Biochemist: What surface of the target, a bacterial Xcc1710-like domain-containing protein, does this antibody Fv cover?

Target: MRFTLEGDANRYLITRYGPGWINVNEREFHQSLLVSPEKIIADWPPQSLADCTESHFAAIAVLEPEIVLLGTGTRQQFPHPRLLRPLISQGIGVETMDTAAACRTYNIVMLENRRVVAALMMIGA

Starting Fv: VH: QVQLQQSGPRLVRPSQTLSLTCAISGDSITNRNHDWSWIRQSPSRGLEWLGRTLYYLSWLNDYAVSVKSRITVNPDTSRNQFTLQLNSVTPEDTALYYCARENTDGLENEGPLLDYWGQGTLVTVSS VL: QSALTQPASVSGSPGQSITISCTGTSSNLGSDSLVNWYQQHPDKAPKVLLYENSKRPSGVSSRFSGSKSGNTASLTISGLQAEDQADYHCSSDVYFLYWVFGGGTKLTVL

Modelled complex:
């Protein structure tokens, strides 16, 4: 299901979030996910930044974003630069922030018609 | 303590640009947990959100559809302030103008809400 | 016209409870929308009364409570006091993108 905002095509929006959950178009998710305007990947494997590997970021590159918003959970955490190489090597921008900020920023950036992916880990419960 | 101090002309002629400034103390305009908004209030329309500026990756702006063609909100990081410019004003733009901080979700925040407001500036648009 | 609908005025006597409604649509006051309430005394800026439908900021009396069901939010003031006489505004944060407000409700304490 997609929402229509004034003047916009139907696209995926992050509609709410809280400890242990994120809603996309009012559908609730409980595991790390990738959200783009056209696609949701509901079972992105890492539950925390400590679980991340280069292959998890390579999977994001397949969606061909110009920018990735990485939501690292309750607090901003910084991935080792080596983890980001699959994205950086393709000229894809990566911005890290806490997951709440990533959710809000995704909606704004997406409505400006930029190719964005939100890579979201859950806020701690 | 966070304070928002407004300044700017209180009388503007029709067709001119309304320009107001909001100076921030006790917080940073580049704080990623806070967005910076302008709201106005009139007897006929009540409270009306006009737009905001925010800093995440770069400066972003969101504007209300009703004023989107005429509004600009500009940050000034060196002075820790932001401005409202509303072009081509008419008497219907006569209102009490507020700047406000939008508190977004975070560890120390009680968001999302407009938690700190400026003192208000009554702007009259008339010949 | 205001995006959210509030009664223009309500009144009550000291000690009574009153409720102010705020009604929107599924697009601006839906299941995922969060409603805030602001109190505004004459010649003052609005002040946060409730956020996230029902949460009270530090320093706000427990006499103020809120709820949301369907596309309608409600503010209830119990034990009405003379200083509660003010304007009350509801607002909705529409998916973190923009704010909409109700037309405001003038509360008179008789």
């Amino acid at each position: 299901m997609r929402f229509t905002l004034e003047g916009d095509a139907n696209r995926y929006l992050i509609t709410r979030y809280g400890p242990g959950w994120i809603n996309v178009n009012e559908r609730e998710f409980h595991q790390s996910l990738l959200v783009s305007p056209e696609k949701i990947i509901a079972d992105w494997p890492p539950q925390s930044l400590a679980d991340c590997t280069e292959s998890h970021f390579a999977a994001i590159a397949v969606l061909e974003p110009e920018i990735v918003l990485l939501g690292t959970g309750t607090r901003q955490q910084f991935p080792h630069p080596r983890l980001l190489r699959p994205l950086i090597s393709q000229g894809i921008g990566v911005e890290t922030m806490d997951t709440a900020a990533a959710c809000r920023t995704y909606n704004i950036v997406m409505l400006e018609n930029r190719r964005v992916v939100a890579a979201l880990m859950m806020i701690g419960a | 303590q966070v304070q928002l101090q407004q300044s700017g002309p209180r009388l503007v002629r029709p067709s001119q640009t309304l320009s107001l400034t909001c100076a921030i103390s006790g917080d940073s305009i580049t704080n990623r947990n806070h967005d910076w908004s302008w709201i106005r209030q009139s007897p006929s329309r009540g409270l009306e959100w006009l737009g905001r500026t925010l800093y995440y990756l770069s400066w972003l702006n969101d504007y209300a559809v009703s004023v989107k063609s005429r509004i600009t909100v500009n940050p000034d990081t060196s002075r820790n302030q932001f401005t409202l410019q509303l072009n081509s004003v008419t008497p219907e733009d006569t209102a009490l103008y507020y700047c406000a901080r939008e508190n977004t979700d975070g560890l120390e925040n009680e968001g999302p809400l407009l938690d700190y407001w400026g003192q208000g500036t009554l702007v009259t648009v008339s010949s | 016209q205001s995006a959210l609908t509030q009664p223009a005025s309500v009144s009550g006597s000291p000690g009574q409870s009153i409720t102010i409604s705020c009604t929107g649509t599924s697009s601006n006051l839906g299941s995922d929308s969060l409603v805030n309430w602001y109190q505004q005394h004459p010649d003052k800026a609005p002040k946060v009364l409730l956020y996230e439908n029902s949460k009270r900021p530090s320093g706000v009396s427990s006499r103020f409570s809120g709820s949301k069901s369907g596309n309608t939010a409600s503010l209830t003031i119990s034990g009405l006091q003379a200083e509660d006489q003010a304007d009350y505004h509801c607002s909705s944060d529409v998916y973190f993108l923009y704010w909409v407000f109700g037309g405001g409700t003038k509360l008179t304490v008789l």

Structural biologist: It covers the target's strands around R16 and N23, the helix around R104, and nearby loops. Numbering is sequential along each chain. The structures and outcomes are all model predictions, so experiments might show something different.

Biochemist: Round 1 is heavy-chain L54A + light-chain S31A. What happens?

Structural biologist: The leucine rests on target I108, and the serine grazes R16 and E26. The variant is about level by the score, so the start remains the current lead. Heavy-chain A54 loses the packing, which seems dispensable, while light-chain A31 keeps the faint contacts.

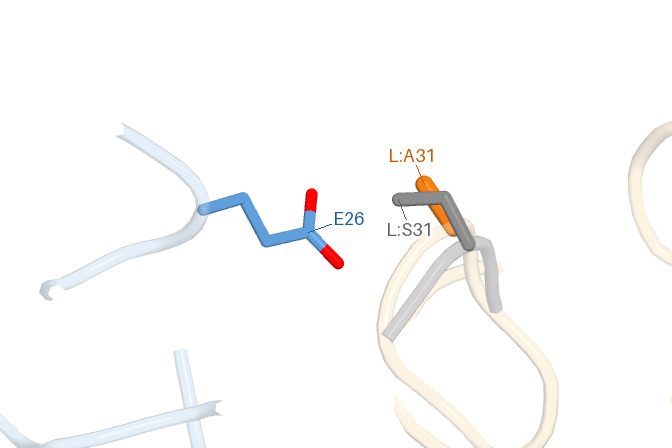
Light-chain S31A near target E26, with the old side chain gray, the new one orange and the target blue. Dashes in these pictures mark polar contacts in a single prediction; the text counts only contacts that most of the models share.

Biochemist: And heavy-chain R32T + light-chain D32W?

Structural biologist: The arginine brushes target Q76 and T96. The aspartate hydrogen-bonds to target T15 and N23 and lies against R16 and E26. This pair is far inferior by the score. No reliable pose emerges, so I cannot describe new contacts or apportion blame.

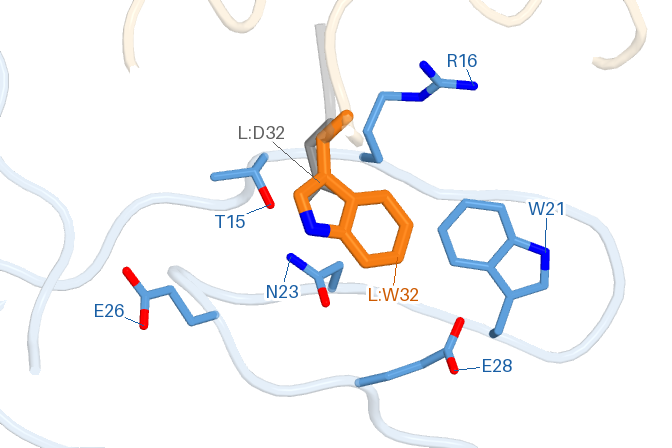
Light-chain D32W among target T15, R16, N23 and E26.

Biochemist: What about light-chain S31N+D32H, at that same patch?

Structural biologist: Inferior by the score. The pose shifts, and the asparagine finds no lasting contact. The histidine touches target T15 and makes a backbone hydrogen bond with R16, but the bonds to T15 and N23 disappear, which may explain the decline.

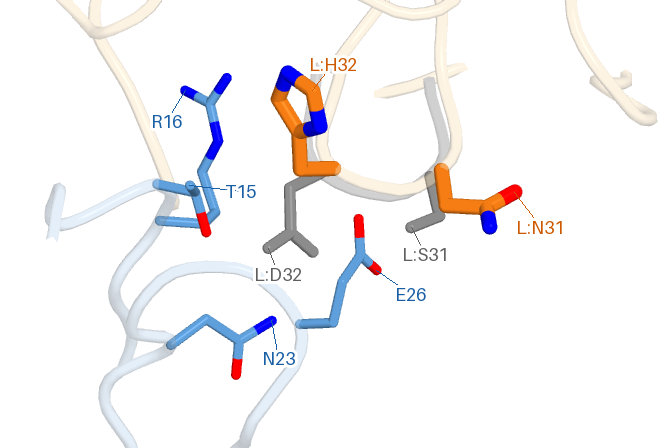
Light-chain S31N+D32H beside target T15, R16, N23 and E26.

Biochemist: How does heavy-chain T104V + light-chain S31K fare?

Structural biologist: The threonine packs against and hydrogen-bonds to target R104, while the serine skims R16 and E26. The result is superior by the score and becomes the current lead. Valine keeps the packing, and light-chain D32 gains a backbone hydrogen bond with target E26. Lysine makes only glancing contact, though its charge may suit that glutamate. Either substitution could be responsible.

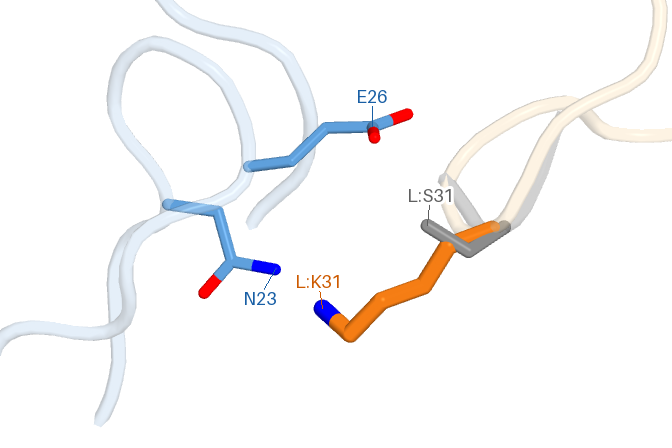
Light-chain S31K near target N23 and E26.

Biochemist: Round 5 is heavy-chain G106P. Does that glycine touch anything?

Structural biologist: Nothing consistently. The score hardly moves, and the current lead stays. Proline packs against target A100 and I123, but the pose shifts and contacts with I108, M97 and E26 are lost elsewhere, perhaps cancelling the gains.

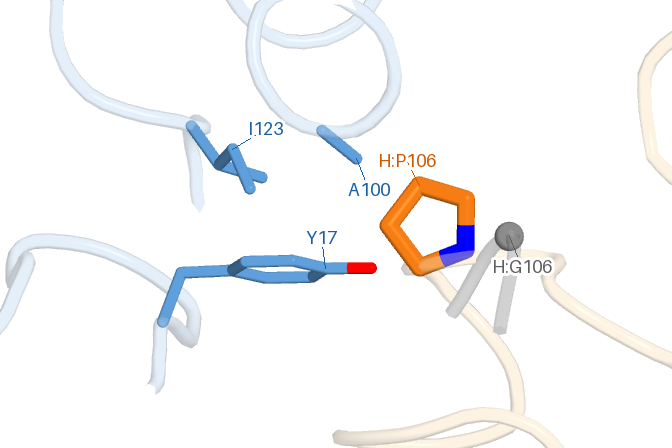
Heavy-chain G106P with target Y17, A100 and I123.

Biochemist: And heavy-chain L60I?

Structural biologist: That leucine leans on target I108. It is roughly a tie by the score, so leucine stays. Isoleucine reaches the same residue, suggesting either hydrophobic shape serves.

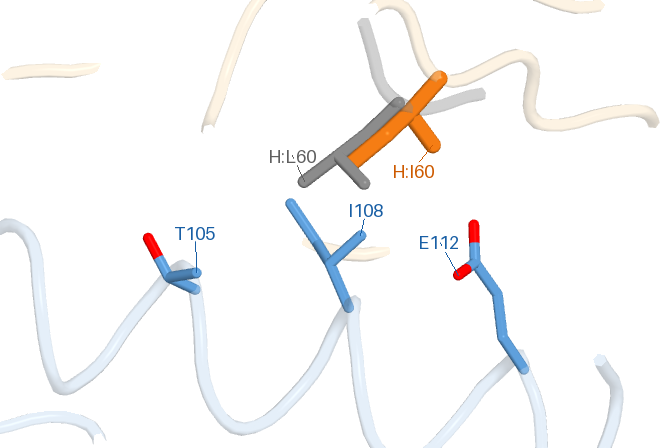
Heavy-chain L60I near target T105, I108 and E112.

Biochemist: What comes of heavy-chain L57A+N109V?

Structural biologist: The leucine lies against target E95 and M97, and the asparagine has no stable contact. Superior by the score, this becomes the current lead. Alanine just reaches target E95, and valine grazes Y17. The pose shifts, letting heavy-chain R32 hydrogen-bond to target Q76 and light-chain F96 meet target I14. That repositioning may matter more than either new side chain's own contacts.

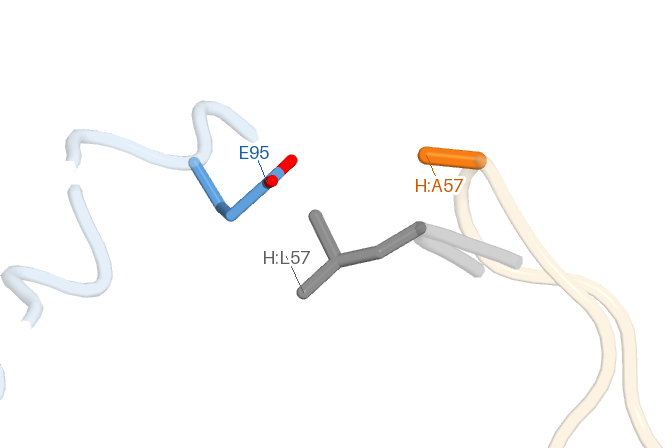
Heavy-chain L57A near target E95, with the old binder overlaid on the new pose.

Biochemist: Round 8 is light-chain Y95L+L97N. What do those residues do?

Structural biologist: Both sit in CDR-L3. The tyrosine covers target F3, L13 and T15 and has a backbone hydrogen bond with N107, while the leucine meets N107, I108 and L111. By the score, the variant is far inferior. Its pose is uncertain, but shrinking one side chain and making the other polar probably suits this largely hydrophobic patch poorly.

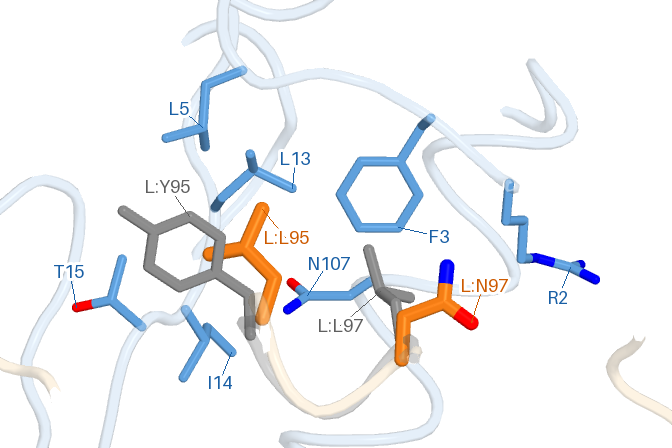
Light-chain Y95L+L97N with target F3, L13, T15 and N107.

Biochemist: What does light-chain D32N do alone?

Structural biologist: The aspartate bonds to target T15 and N23, close to the like charge of E26. Its neutral counterpart is inferior by the score. Asparagine bonds with target R16, N23 and N25 but no longer T15, and light-chain K31 loses its bond to the target E26 backbone. Those losses apparently outweigh any relief from repulsion.

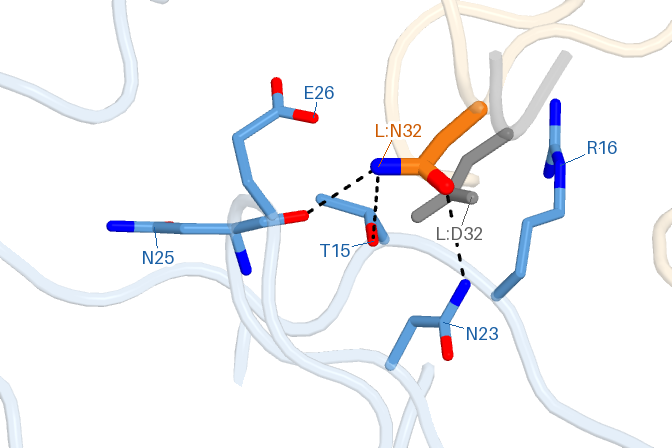
Light-chain D32N among target T15, N23, N25 and E26.

Biochemist: And light-chain D32Y, replacing the same hydrogen-bonding aspartate?

Structural biologist: That is far inferior by the score. Tyrosine packs and bonds with target R16 and N23 but leaves T15, and light-chain K31 again loses its backbone bond. The ring seems unable to reproduce the short carboxylate's geometry.

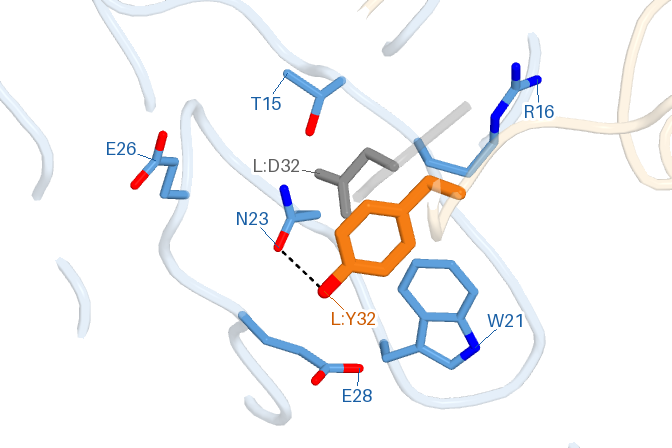
Light-chain D32Y beside target T15, R16, W21 and N23.

Biochemist: How about light-chain D32G+L34I?

Structural biologist: Alongside the aspartate's network, the leucine rests on target R16. The pair comes out far inferior by the score. Isoleucine preserves that contact, whereas glycine merely brushes the arginine, making the missing aspartate the likelier cause.

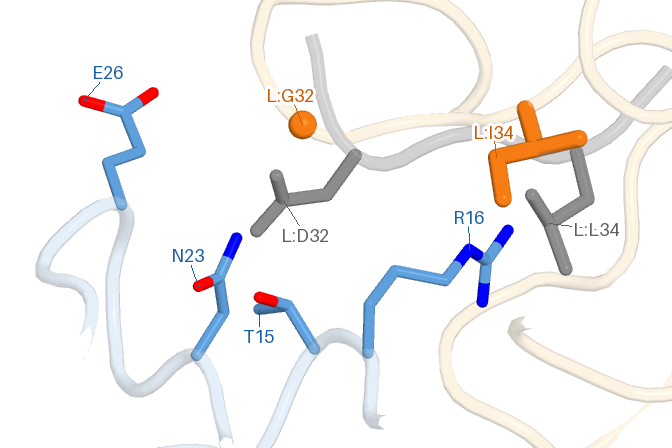
Light-chain D32G+L34I near target T15, R16, N23 and E26.

Biochemist: Round 12 repeats heavy-chain G106P. What happens on the current lead?

Structural biologist: Here the glycine already grazes target A100 and I123. Proline is superior by the score and is carried forward. It packs against both, while heavy-chain D105 gains a salt bridge to target R75, heavy-chain L107 packs there too, and heavy-chain Y56 bonds to target R104. Proline may stiffen CDR-H3 in a shape that suits the pose adopted after heavy-chain L57A+N109V.

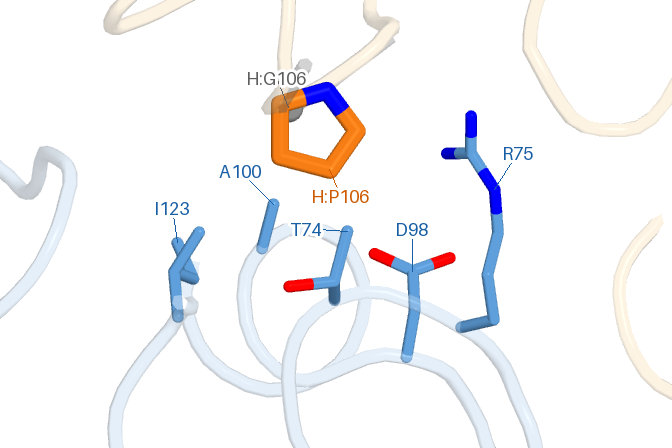
Heavy-chain G106P with target R75, A100 and I123.

Biochemist: And heavy-chain R32Q+Y56I?

Structural biologist: The arginine hydrogen-bonds to target Q76, and the tyrosine touches A101 and bonds to R104. The score is essentially unchanged, and the current lead stands. Glutamine only skims target Q76, while isoleucine settles against M97. Both bonds appear expendable, unless the new packing compensates.

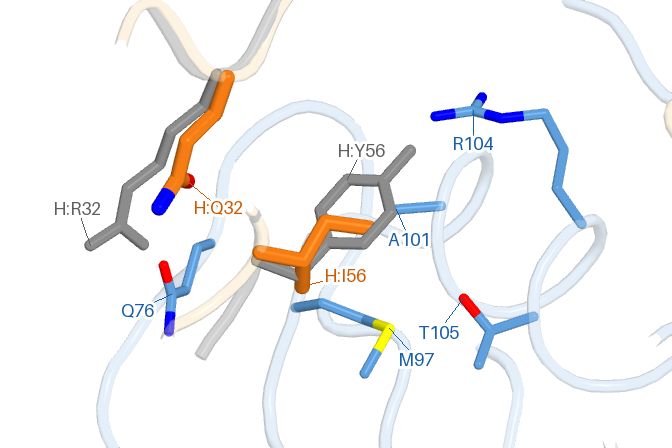
Heavy-chain R32Q+Y56I near target Q76, M97, A101 and R104.

Biochemist: What about light-chain D32N+Y98H?

Structural biologist: The aspartate still bonds to target T15 and N23, and the tyrosine lightly touches L5. This variant is inferior by the score. Histidine makes no lasting contact. Asparagine keeps both bonds this time, yet light-chain K31 loses its hold on target E26. The aspartate's charge may therefore help position that lysine, although the histidine could also contribute to the decline.

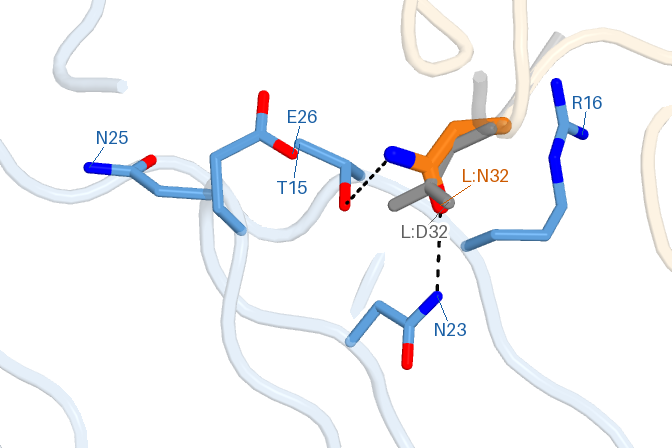
Light-chain D32N with target T15, R16, N23 and E26.

Biochemist: Round 15 is heavy-chain L107S + light-chain D93E. How does it compare?

Structural biologist: The leucine lies on target T74 and R75, and the aspartate forms a salt bridge with R16. By the score, it is inferior. Serine trades packing for a hydrogen bond to target R75, and glutamate loses the bridge despite keeping the charge, presumably because it is longer. Either loss could matter.

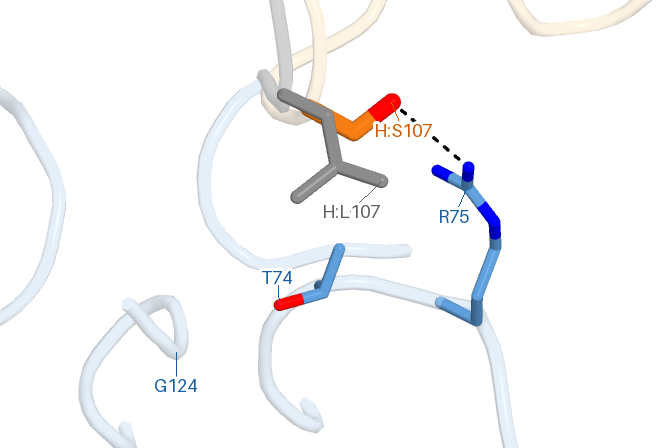
Heavy-chain L107S beside target T74, R75 and G124.

Biochemist: And heavy-chain D35G + light-chain S26T?

Structural biologist: The aspartate has no regular target contact, and the serine scarcely reaches target E26. The combination is far inferior by the score. Neither new residue engages the target, so direct contacts do not explain it. Heavy-chain D105 and L107 both release target R75, hinting that the replaced aspartate supports CDR-H3 from within the antibody.

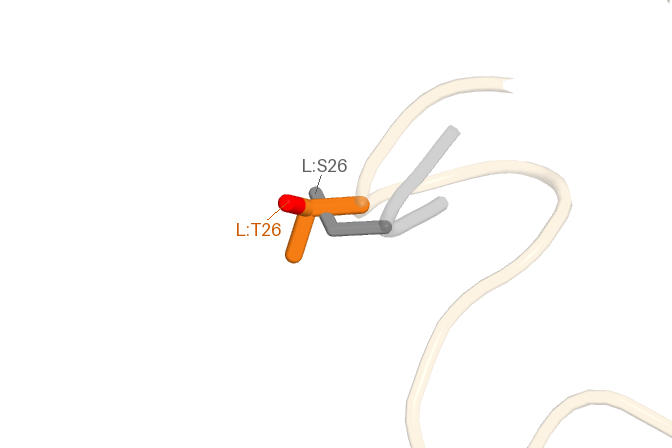
Light-chain S26T, with no target residue close enough to draw.

Biochemist: What happens with light-chain L34Y+F96W?

Structural biologist: The leucine touches target R16, and the phenylalanine nestles among I14, R16, Y17 and R104. The larger pair proves far inferior by the score. Local contacts survive except with target I14, but heavy-chain CDR-H3 loses contacts with R75 and I123. The added bulk may displace that loop.

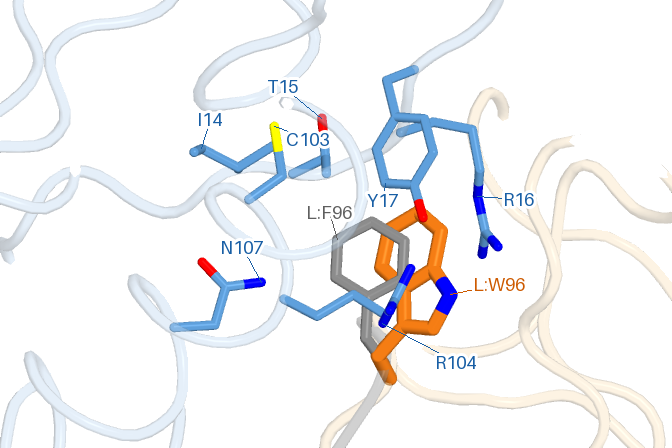
Light-chain F96W among target I14, R16, Y17 and R104.

Biochemist: Which design is best overall?

Structural biologist: The round 12 design, carrying heavy-chain L57A+T104V+G106P+N109V and light-chain S31K. It is far superior to the start by the score, with a confidently predicted interface.

Final Fv: VH: QVQLQQSGPRLVRPSQTLSLTCAISGDSITNRNHDWSWIRQSPSRGLEWLGRTLYYASWLNDYAVSVKSRITVNPDTSRNQFTLQLNSVTPEDTALYYCARENVDPLEVEGPLLDYWGQGTLVTVSS VL: QSALTQPASVSGSPGQSITISCTGTSSNLGKDSLVNWYQQHPDKAPKVLLYENSKRPSGVSSRFSGSKSGNTASLTISGLQAEDQADYHCSSDVYFLYWVFGGGTKLTVL

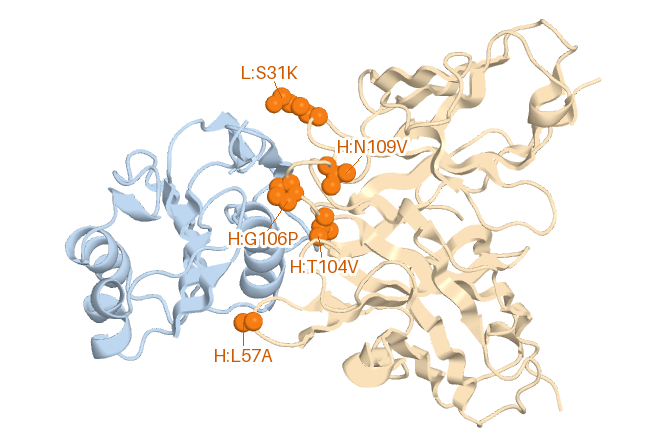
The whole final complex, with the target pale blue, the binder pale orange and side chains that differ from the start as orange spheres.

Biochemist: So what does this target want from a binder?

Structural biologist: On the light chain, the predictions most clearly favor D32, a short acid bonding to target T15 and N23, over asparagine or a bulky ring. With less certainty, since the evidence comes from paired substitutions, they favor light-chain K31 beside target E26, light-chain D93 and L34 against target R16, and light-chain Y95, F96 and L97 as hydrophobic cover from target L13 across to the helix.

On the heavy chain, they favor nonpolar CDR-H3 packing: V104 on target R104, L107 on target T74 and R75, and, given a suitable pose, P106 on target A100 and I123. Heavy-chain D105 adds a salt bridge to target R75, while CDR-H2 appears more tolerant. The predictions argue against enlarging light-chain L34 and F96 together or stripping hydrophobic surface from CDR-L3, and for caution with residues such as heavy-chain D35, which may matter without touching the target.